The site on this bacterial PD-(D/E)XK nuclease domain-containing protein posed a problem of mixed chemistry. Its helices and a short strand placed aliphatic side chains among acids, bases and exposed backbone groups. Covering such a surface displaces water from polar and nonpolar atoms alike, and the cost of burying the former has to be repaid. Every effect on binding described here came from a calculation rather than an experiment, and the structures were computed too.

The target sequence was: MPNNGNNFRHALAEYIRGWGEGLAVEEEKYIGWRFIGTPRKLDIVIMNPQNCRSMAIEAKLQETSGSAFEKLSYALDDCMAAPIPSIIVFSGRYIRDDMKAKLISSGHGIEVGYENGAIADRYELLKQRIYIELGMNYFPFLRP

The starting design, an 89-residue minibinder, was: SREARIRSFKRIIRHLQRQLRRLARAIARLGRKLAYLAPIVFGGGKYDPESPNAKAFMRSLYLYQFAALQYTQTDEYHKRFQRKLRAAQ

This is the structural model for those sequences.
Amino acid sequence: MPNNGNNFRHALAEYIRGWGEGLAVEEEKYIGWRFIGTPRKLDIVIMNPQNCRSMAIEAKLQETSGSAFEKLSYALDDCMAAPIPSIIVFSGRYIRDDMKAKLISSGHGIEVGYENGAIADRYELLKQRIYIELGMNYFPFLRP
Amino acid sequence: SREARIRSFKRIIRHLQRQLRRLARAIARLGRKLAYLAPIVFGGGKYDPESPNAKAFMRSLYLYQFAALQYTQTDEYHKRFQRKLRAAQ
């Protein structure tokens, strides 16, 4: 049985790597040795080598029913406590509508599509968020 | 149940409407701050990125960009749940 959560995380990392921006993209990475005794493993860590800004992404795919609400609420709390800018990138038809609204309203959640093993980043909302967090210039409507 | 889904959609829509109003006010405030700071920071000829006004401009631009992005996403969800409510009724 394929591990769809690992496939989703990897597809997300490959989407970001594909931008050609020279970002360092690490999957399943510790960032916690500045926090001795707190082993914090993150799904994705991105670093901009031009300015050394970093951010973390938790990748949440829910394609089965179950306790997804509790896991997503916990992930949101974790995200807000993180020592670097952190977001939750989520997808899946079984995420409750009120949980989606909570994630979006928090300012830490971004929904993507996950279709045929590939990320669908509507209106490039995820890309824009990562550019902002990493000090990169995205806004084409503000560029000459 | 259908009725429970309708009540949930209505609650979500009201929440999203409150967030859109909050974000619109934040965008307007930050936009005015950017408009005030821009001639101070850029209008004097030599740009000093370490000046307090340049730092305030850059932080305000950062917050403006986040608010605008969050508004776009919230508005998309607001429209989505309005459609879901209409379809359930």

The binder's first helix laid I12 against target D97 and D98 and hydrogen-bonded to target S105 through H15. Its second helix supplied most of the interface, running from Y62 beside target E133, through L69, Q73 and Y77 in the middle, to salt bridges from R80 to target E111 and from K84 to target D97. Each design was made from the running best and compared with it.

Upon the mutation F9L, the complex was predicted to form far more readily. This first-helix position only grazed target D97 with either side chain, so its own contacts did not explain the gain. Elsewhere, binder R5 gained a salt bridge to target D97 and binder L69 reached target I132, while binder Q70 lost its hydrogen bond to the target backbone. The smaller leucine may have let the helices settle differently. F9L was carried forward.

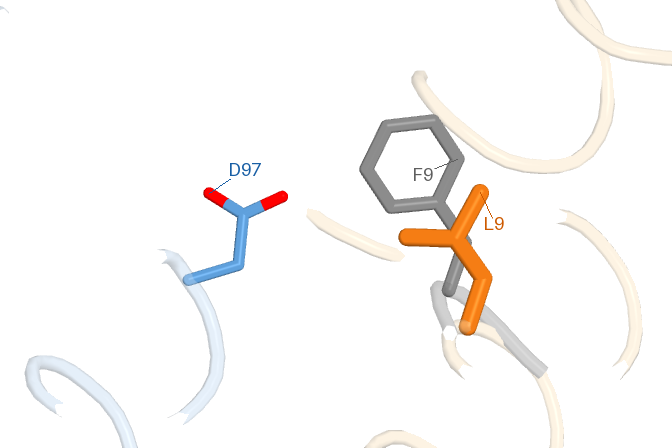
F9L beside target D97, with the old side chain in gray, the new one in orange and the target in blue. In every panel, a dashed line is a polar contact in that particular model; only those that persist from model to model count as bonds in the text.

With F66I swapped in, the design ended up a much stronger binder in the model. On the second helix, the phenylalanine of the running best had leaned on target R129, whereas isoleucine met both R129 and I132. Binder Q70 regained its backbone hydrogen bond, and binder Q19 and T72 reached target S105 and L125, respectively. A compact, branched side chain probably fitted this patch more closely than a ring. The mutation was kept.

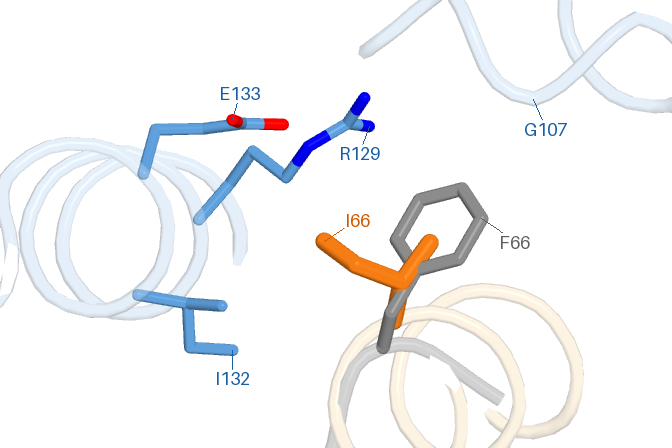
F66I among target G107, R129, I132 and E133.

Checked in silico, Q73S looked like a large downgrade. In the middle of the second helix, the glutamine had lain against target I104 and L125 while hydrogen-bonding to the backbone of target G109 and E111. The serine design could not be placed reliably on the target. Serine was presumably too short to reach the strand or cover the neighboring aliphatic groups, and Q73 stayed.

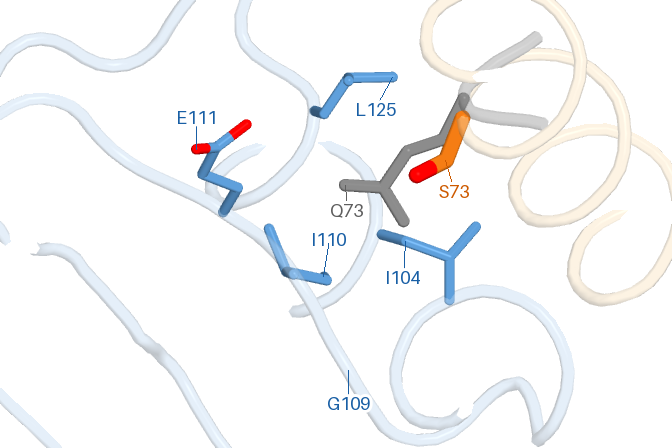
Q73S laid onto the earlier design's pose, with target I104, G109, I110, E111 and L125.

Upon Q70T, the modelled complex formed more readily. The glutamine had touched target G107 and hydrogen-bonded to the backbone of target I104 and S105. Threonine gave up those bonds and nestled against S105 and G107. Binder H15 and L16 gained contact with target A101, although other contacts lapsed, including the bond from binder Q73 to target E111. A shorter residue may have suited the close approach to this loop. This design became the running best.

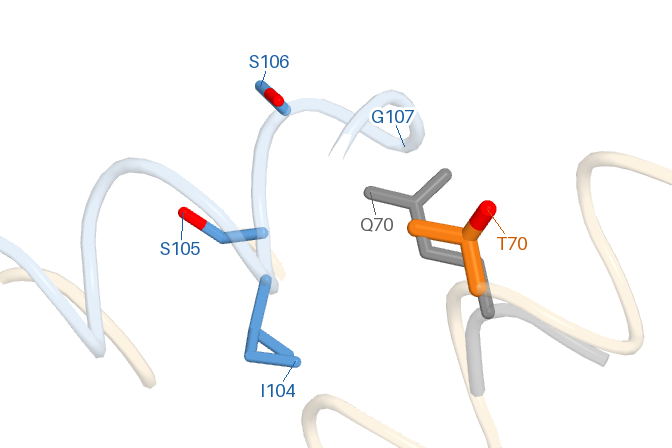
Q70T next to target I104, S105, S106 and G107.

Swapping in Y62K left predicted binding much like that of the running best. At one end of the second helix's contact face, tyrosine had touched target I132 and E133 and hydrogen-bonded to the latter. Lysine lay along E133 and formed a salt bridge with it, but lost I132. The charge pair and the lost packing plausibly offset each other, and Y62 was left in place.

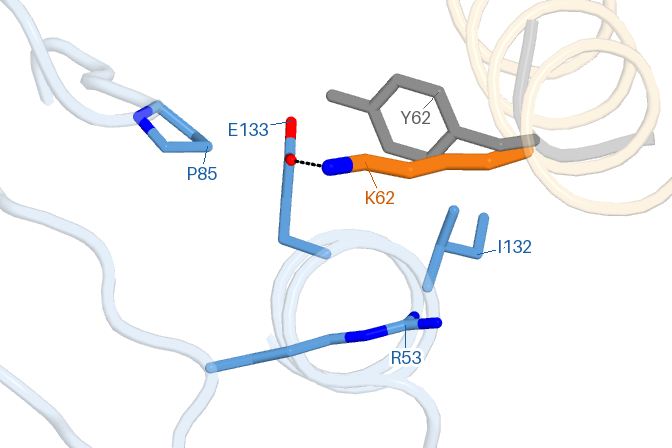
Y62K with target R53, P85, I132 and E133.

In silico, T74L looked like a substantial step down. The second-helix threonine had only brushed target I104 and S105, and leucine pressed against both. Binder Q73 recovered its bond to the backbone of target E111, but binder H15 and L16 lost target A101, and binder T70 lost target S105. The added bulk seemed to prop neighboring residues away from the target helix, so T74 was retained.

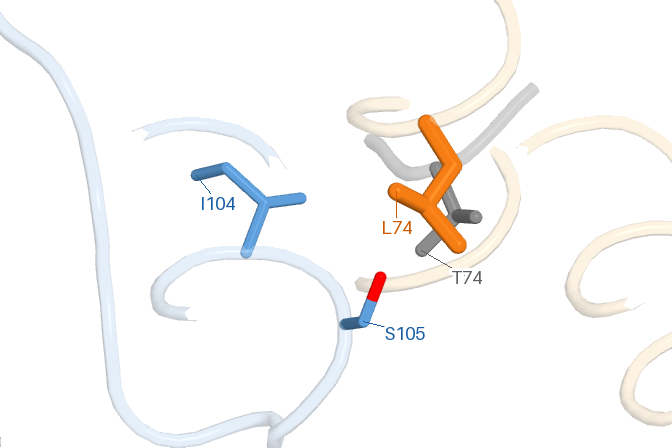
T74L facing target I104 and S105.

Upon the combined mutations L16F, L69K and R80K, the complex was predicted to form far less readily. Position 16 still touched target A101. Binder L69 had rested against target L125, Q128 and R129, but lysine there found no steady partner. K80 paired with target D97 in place of E111, and binder Q73 lost its bond to the backbone of target G109. A positive charge beside target L125 and R129 was a plausible culprit, though no mutation was isolated. None was kept.

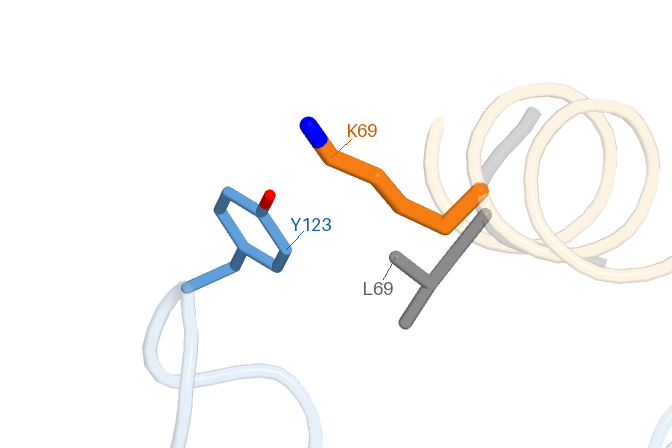
L69K near target Y123, with the old binder laid onto the new pose.

With L69A, E76S and Y77V swapped in, the design came out a weaker predicted binder. All three shortened second-helix side chains. A69 merely skimmed target I132, S76 lost the glutamate's salt bridge to target R122, and V77 kept target I104 but gave up the tyrosine's contact with K100 and hydrogen bond to E111. Thinner coverage probably accounted for the decline, with each mutation's share unknown. The running best was unchanged.

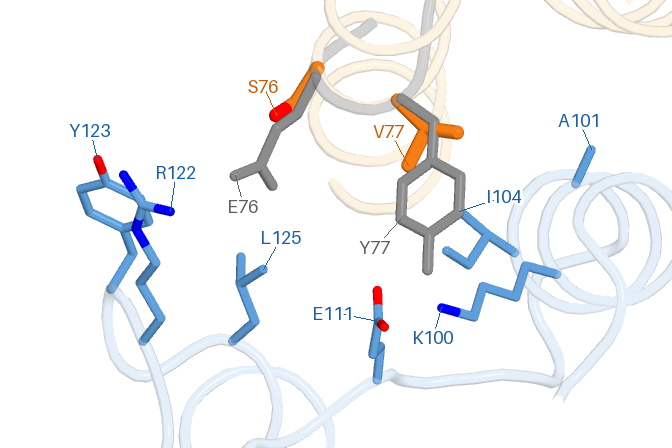
Y77V and E76S with target K100, A101, I104, E111, R122, Y123 and L125.

Checked together in silico, Y62K, E76L and F81I looked like an upgrade. K62 again paired with target E133, L76 exchanged the salt bridge to target R122 for contact with target Y123, and I81 touched target D97 as the phenylalanine had. Binder Y77 moved its hydrogen bonding from target E111 to D97 and reached A101, while binder L69 lost target L125. Since Y62K alone had been neutral, the gain probably involved position 76, position 81 or the combination. All three mutations were carried forward.

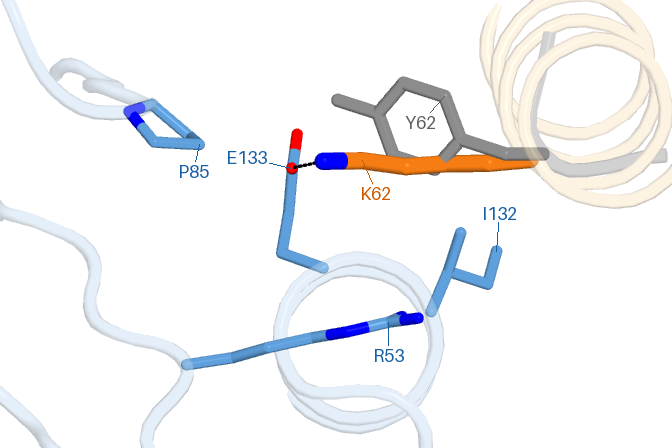
Y62K in the combined design, with target R53, P85, I132 and E133.

Upon L76D, the computed complex formed much less readily. Aspartate left target Y123 for a salt bridge with R122, and the binder shifted: its I12 came off target D97 and D98, while its H15 and Q19 moved onto D98. Glutamate had made the same salt bridge in earlier designs, so charge alone was an incomplete explanation. The shorter acid may have both sacrificed nonpolar contact and drawn the binder out of register. L76 stayed.

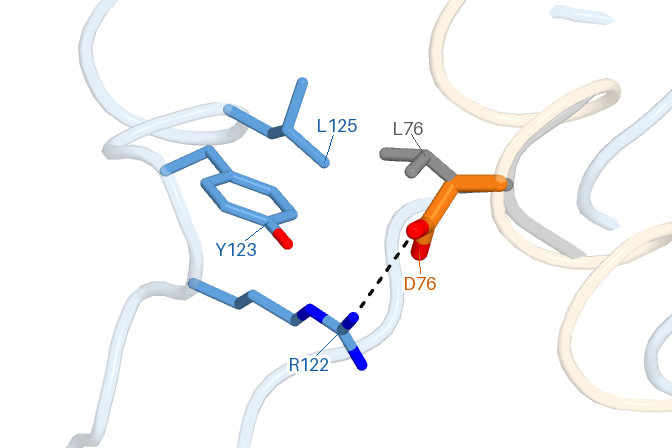
L76D beside target R122, Y123 and L125.

Swapping in R22K gave a design expected to bind about as well as the running best. The first-helix arginine had hydrogen-bonded to the backbone of target S105. Lysine made no lasting contact, and binder T70 also slipped off S105. These contacts apparently contributed little on balance, and the mutation was not adopted.

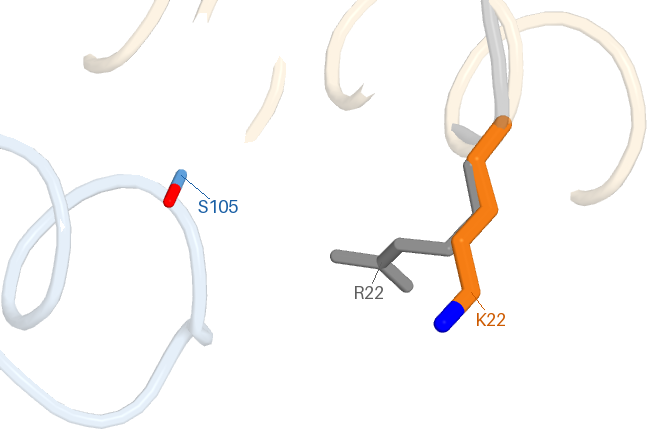
R22K near target S105.

Assessed in silico, I12E, K62M and Y77R together looked like a severe downgrade. No dependable bound arrangement emerged, leaving only the old contacts as clues. I12E put an acid where the binder had met target D97 and D98, K62M removed the salt bridge to target E133, and Y77R put a positive charge where a ring had covered target K100, A101 and I104. Charge repulsion could have contributed at either 12 or 77. The set was dropped.

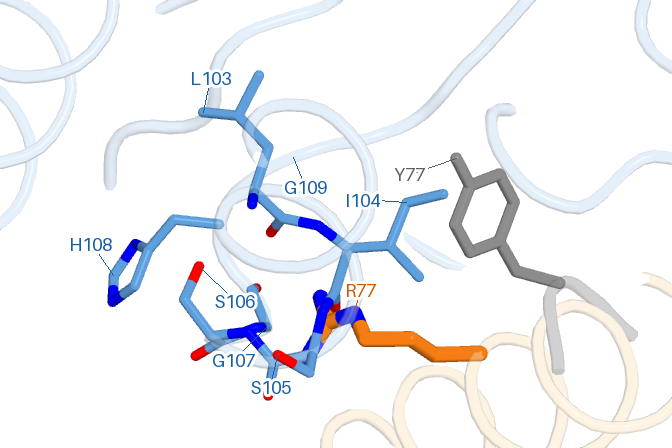
Y77R laid onto the earlier design's pose, with target residues L103 through G109.

Upon Y77F, the complex was predicted to form about as readily as before. Removing the hydroxyl eliminated hydrogen bonds to the side chain and backbone of target D97, yet phenylalanine lay against target D97, K100, A101 and I104, and binder L69 regained target L125. This suggested that the ring did most of the work at position 77. The running best kept its tyrosine.

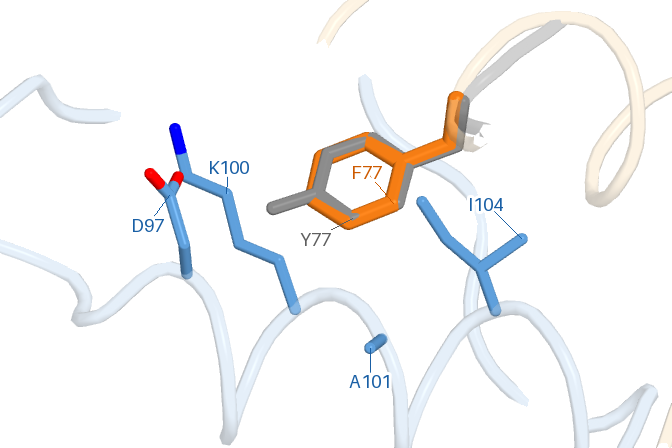
Y77F with target D97, K100, A101 and I104.

With L23A, T72I and Q73V swapped in, the design ended up a far weaker predicted binder. Its placement on the target was uncertain. Binder L23 and T72 had made only glancing contact with target S105 and L125, respectively, whereas Q73 had bonded to the backbone of target G109 and rested on L125. Valine's side chain could not make that bond. The resemblance to Q73S pointed to position 73, without clearing the other mutations, and none was retained.

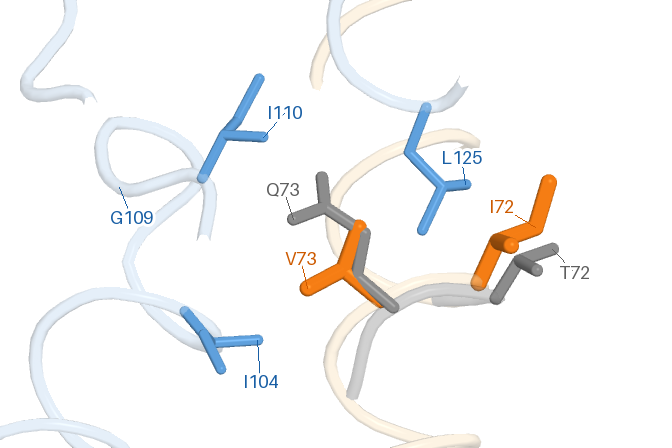
Q73V and T72I laid onto the earlier design's pose, with target I104, G109, I110 and L125.

Checked computationally, Q73W, Y77I and I81K looked like a major downgrade. The model settled on no trustworthy complex. Tryptophan replaced the slender amide that had reached target G109, isoleucine removed the ring spanning target K100, A101 and I104, and lysine replaced an aliphatic contact with target D97. Losing Q73 was again a likely cause, though confounded by the other changes. The running best stood.

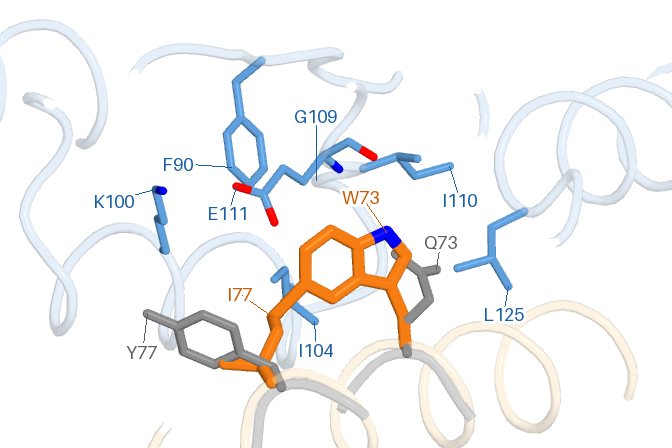
Q73W and Y77I laid onto the earlier design's pose, with target K100, I104, G109, E111 and L125 among the residues drawn.

Upon R5L, Q19R and T70K, the complex was expected to form far less readily. The new contacts could not be assigned with confidence. In the running best, R5 had no stable target partner, while Q19 touched target S105 and T70 sat against S105 and G107. Long, charged side chains at 19 and 70 may have crowded this close approach, but their effects were not separated. All three mutations were set aside.

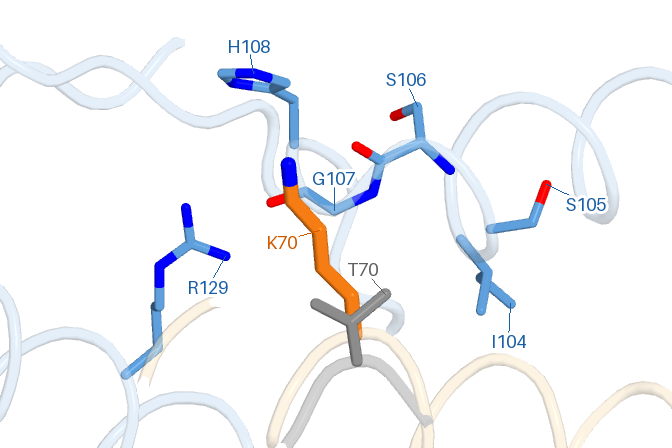
T70K laid onto the earlier design's pose, with target I104 through H108 and R129.

Swapping in L76Y left the design level with the running best in predicted binding. Tyrosine lay against target Y123 just as leucine had, suggesting that an aromatic or an aliphatic surface could serve there. Leucine was retained.

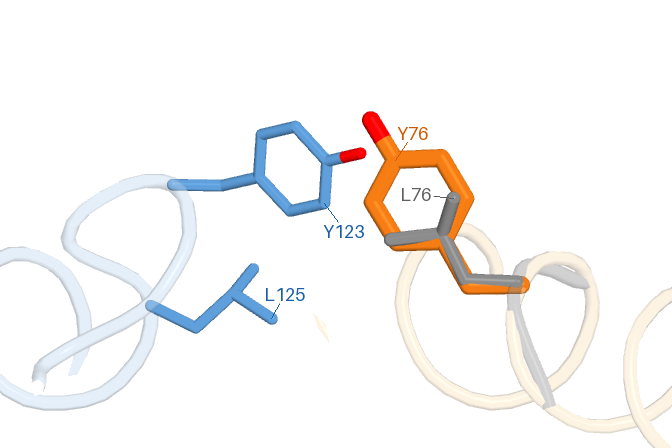
L76Y beside target Y123 and L125.

The best design overall carried F9L, Y62K, F66I, Q70T, E76L and F81I. It was predicted to bind far better than the start, and its interface was modelled with confidence.

Its sequence was: SREARIRSLKRIIRHLQRQLRRLARAIARLGRKLAYLAPIVFGGGKYDPESPNAKAFMRSLKLYQIAALTYTQTDLYHKRIQRKLRAAQ

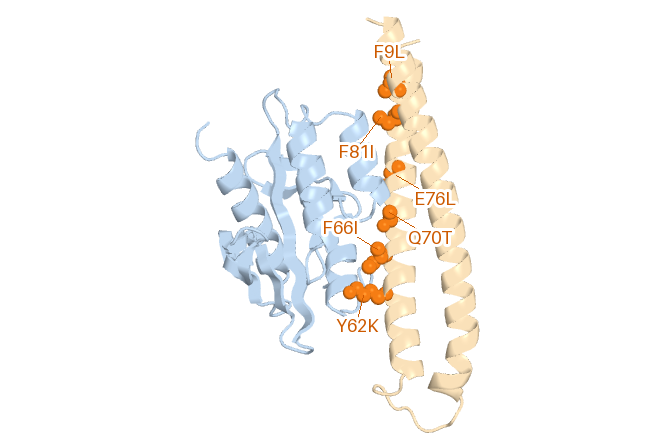
The whole final complex, with the target in pale blue, the binder in pale orange and the side chains that differ from the start as orange spheres.

The predictions favored a binder centered on glutamine at 73, reaching across target L125 to the backbone of G109; every design that replaced it fared far worse. Around it they favored a branched aliphatic residue at 66 against target R129 and I132, compact threonines at 70 and 74 near target S105, and an aromatic ring at 77 over target K100, A101 and I104, with the hydroxyl optional. Leucine or tyrosine suited 76 beside target Y123, and leucine outperformed phenylalanine at 9 despite scant direct contact. Nonpolar residues at 12, 69 and 81 also appeared suitable, though that evidence came only from combined mutations. Position 62 accepted tyrosine or lysine opposite target E133, and 22 accepted arginine or lysine. Binder R80 and K84 kept salt bridges to target E111 and D97, whose worth was never isolated.

The predictions disfavored leucine's bulk at 74 and aspartate at 76, even though each made a new contact. With less certainty, they also weighed against introducing charge at 12, 19, 69, 70 or 77, and against shortening 69, 76 and 77 together.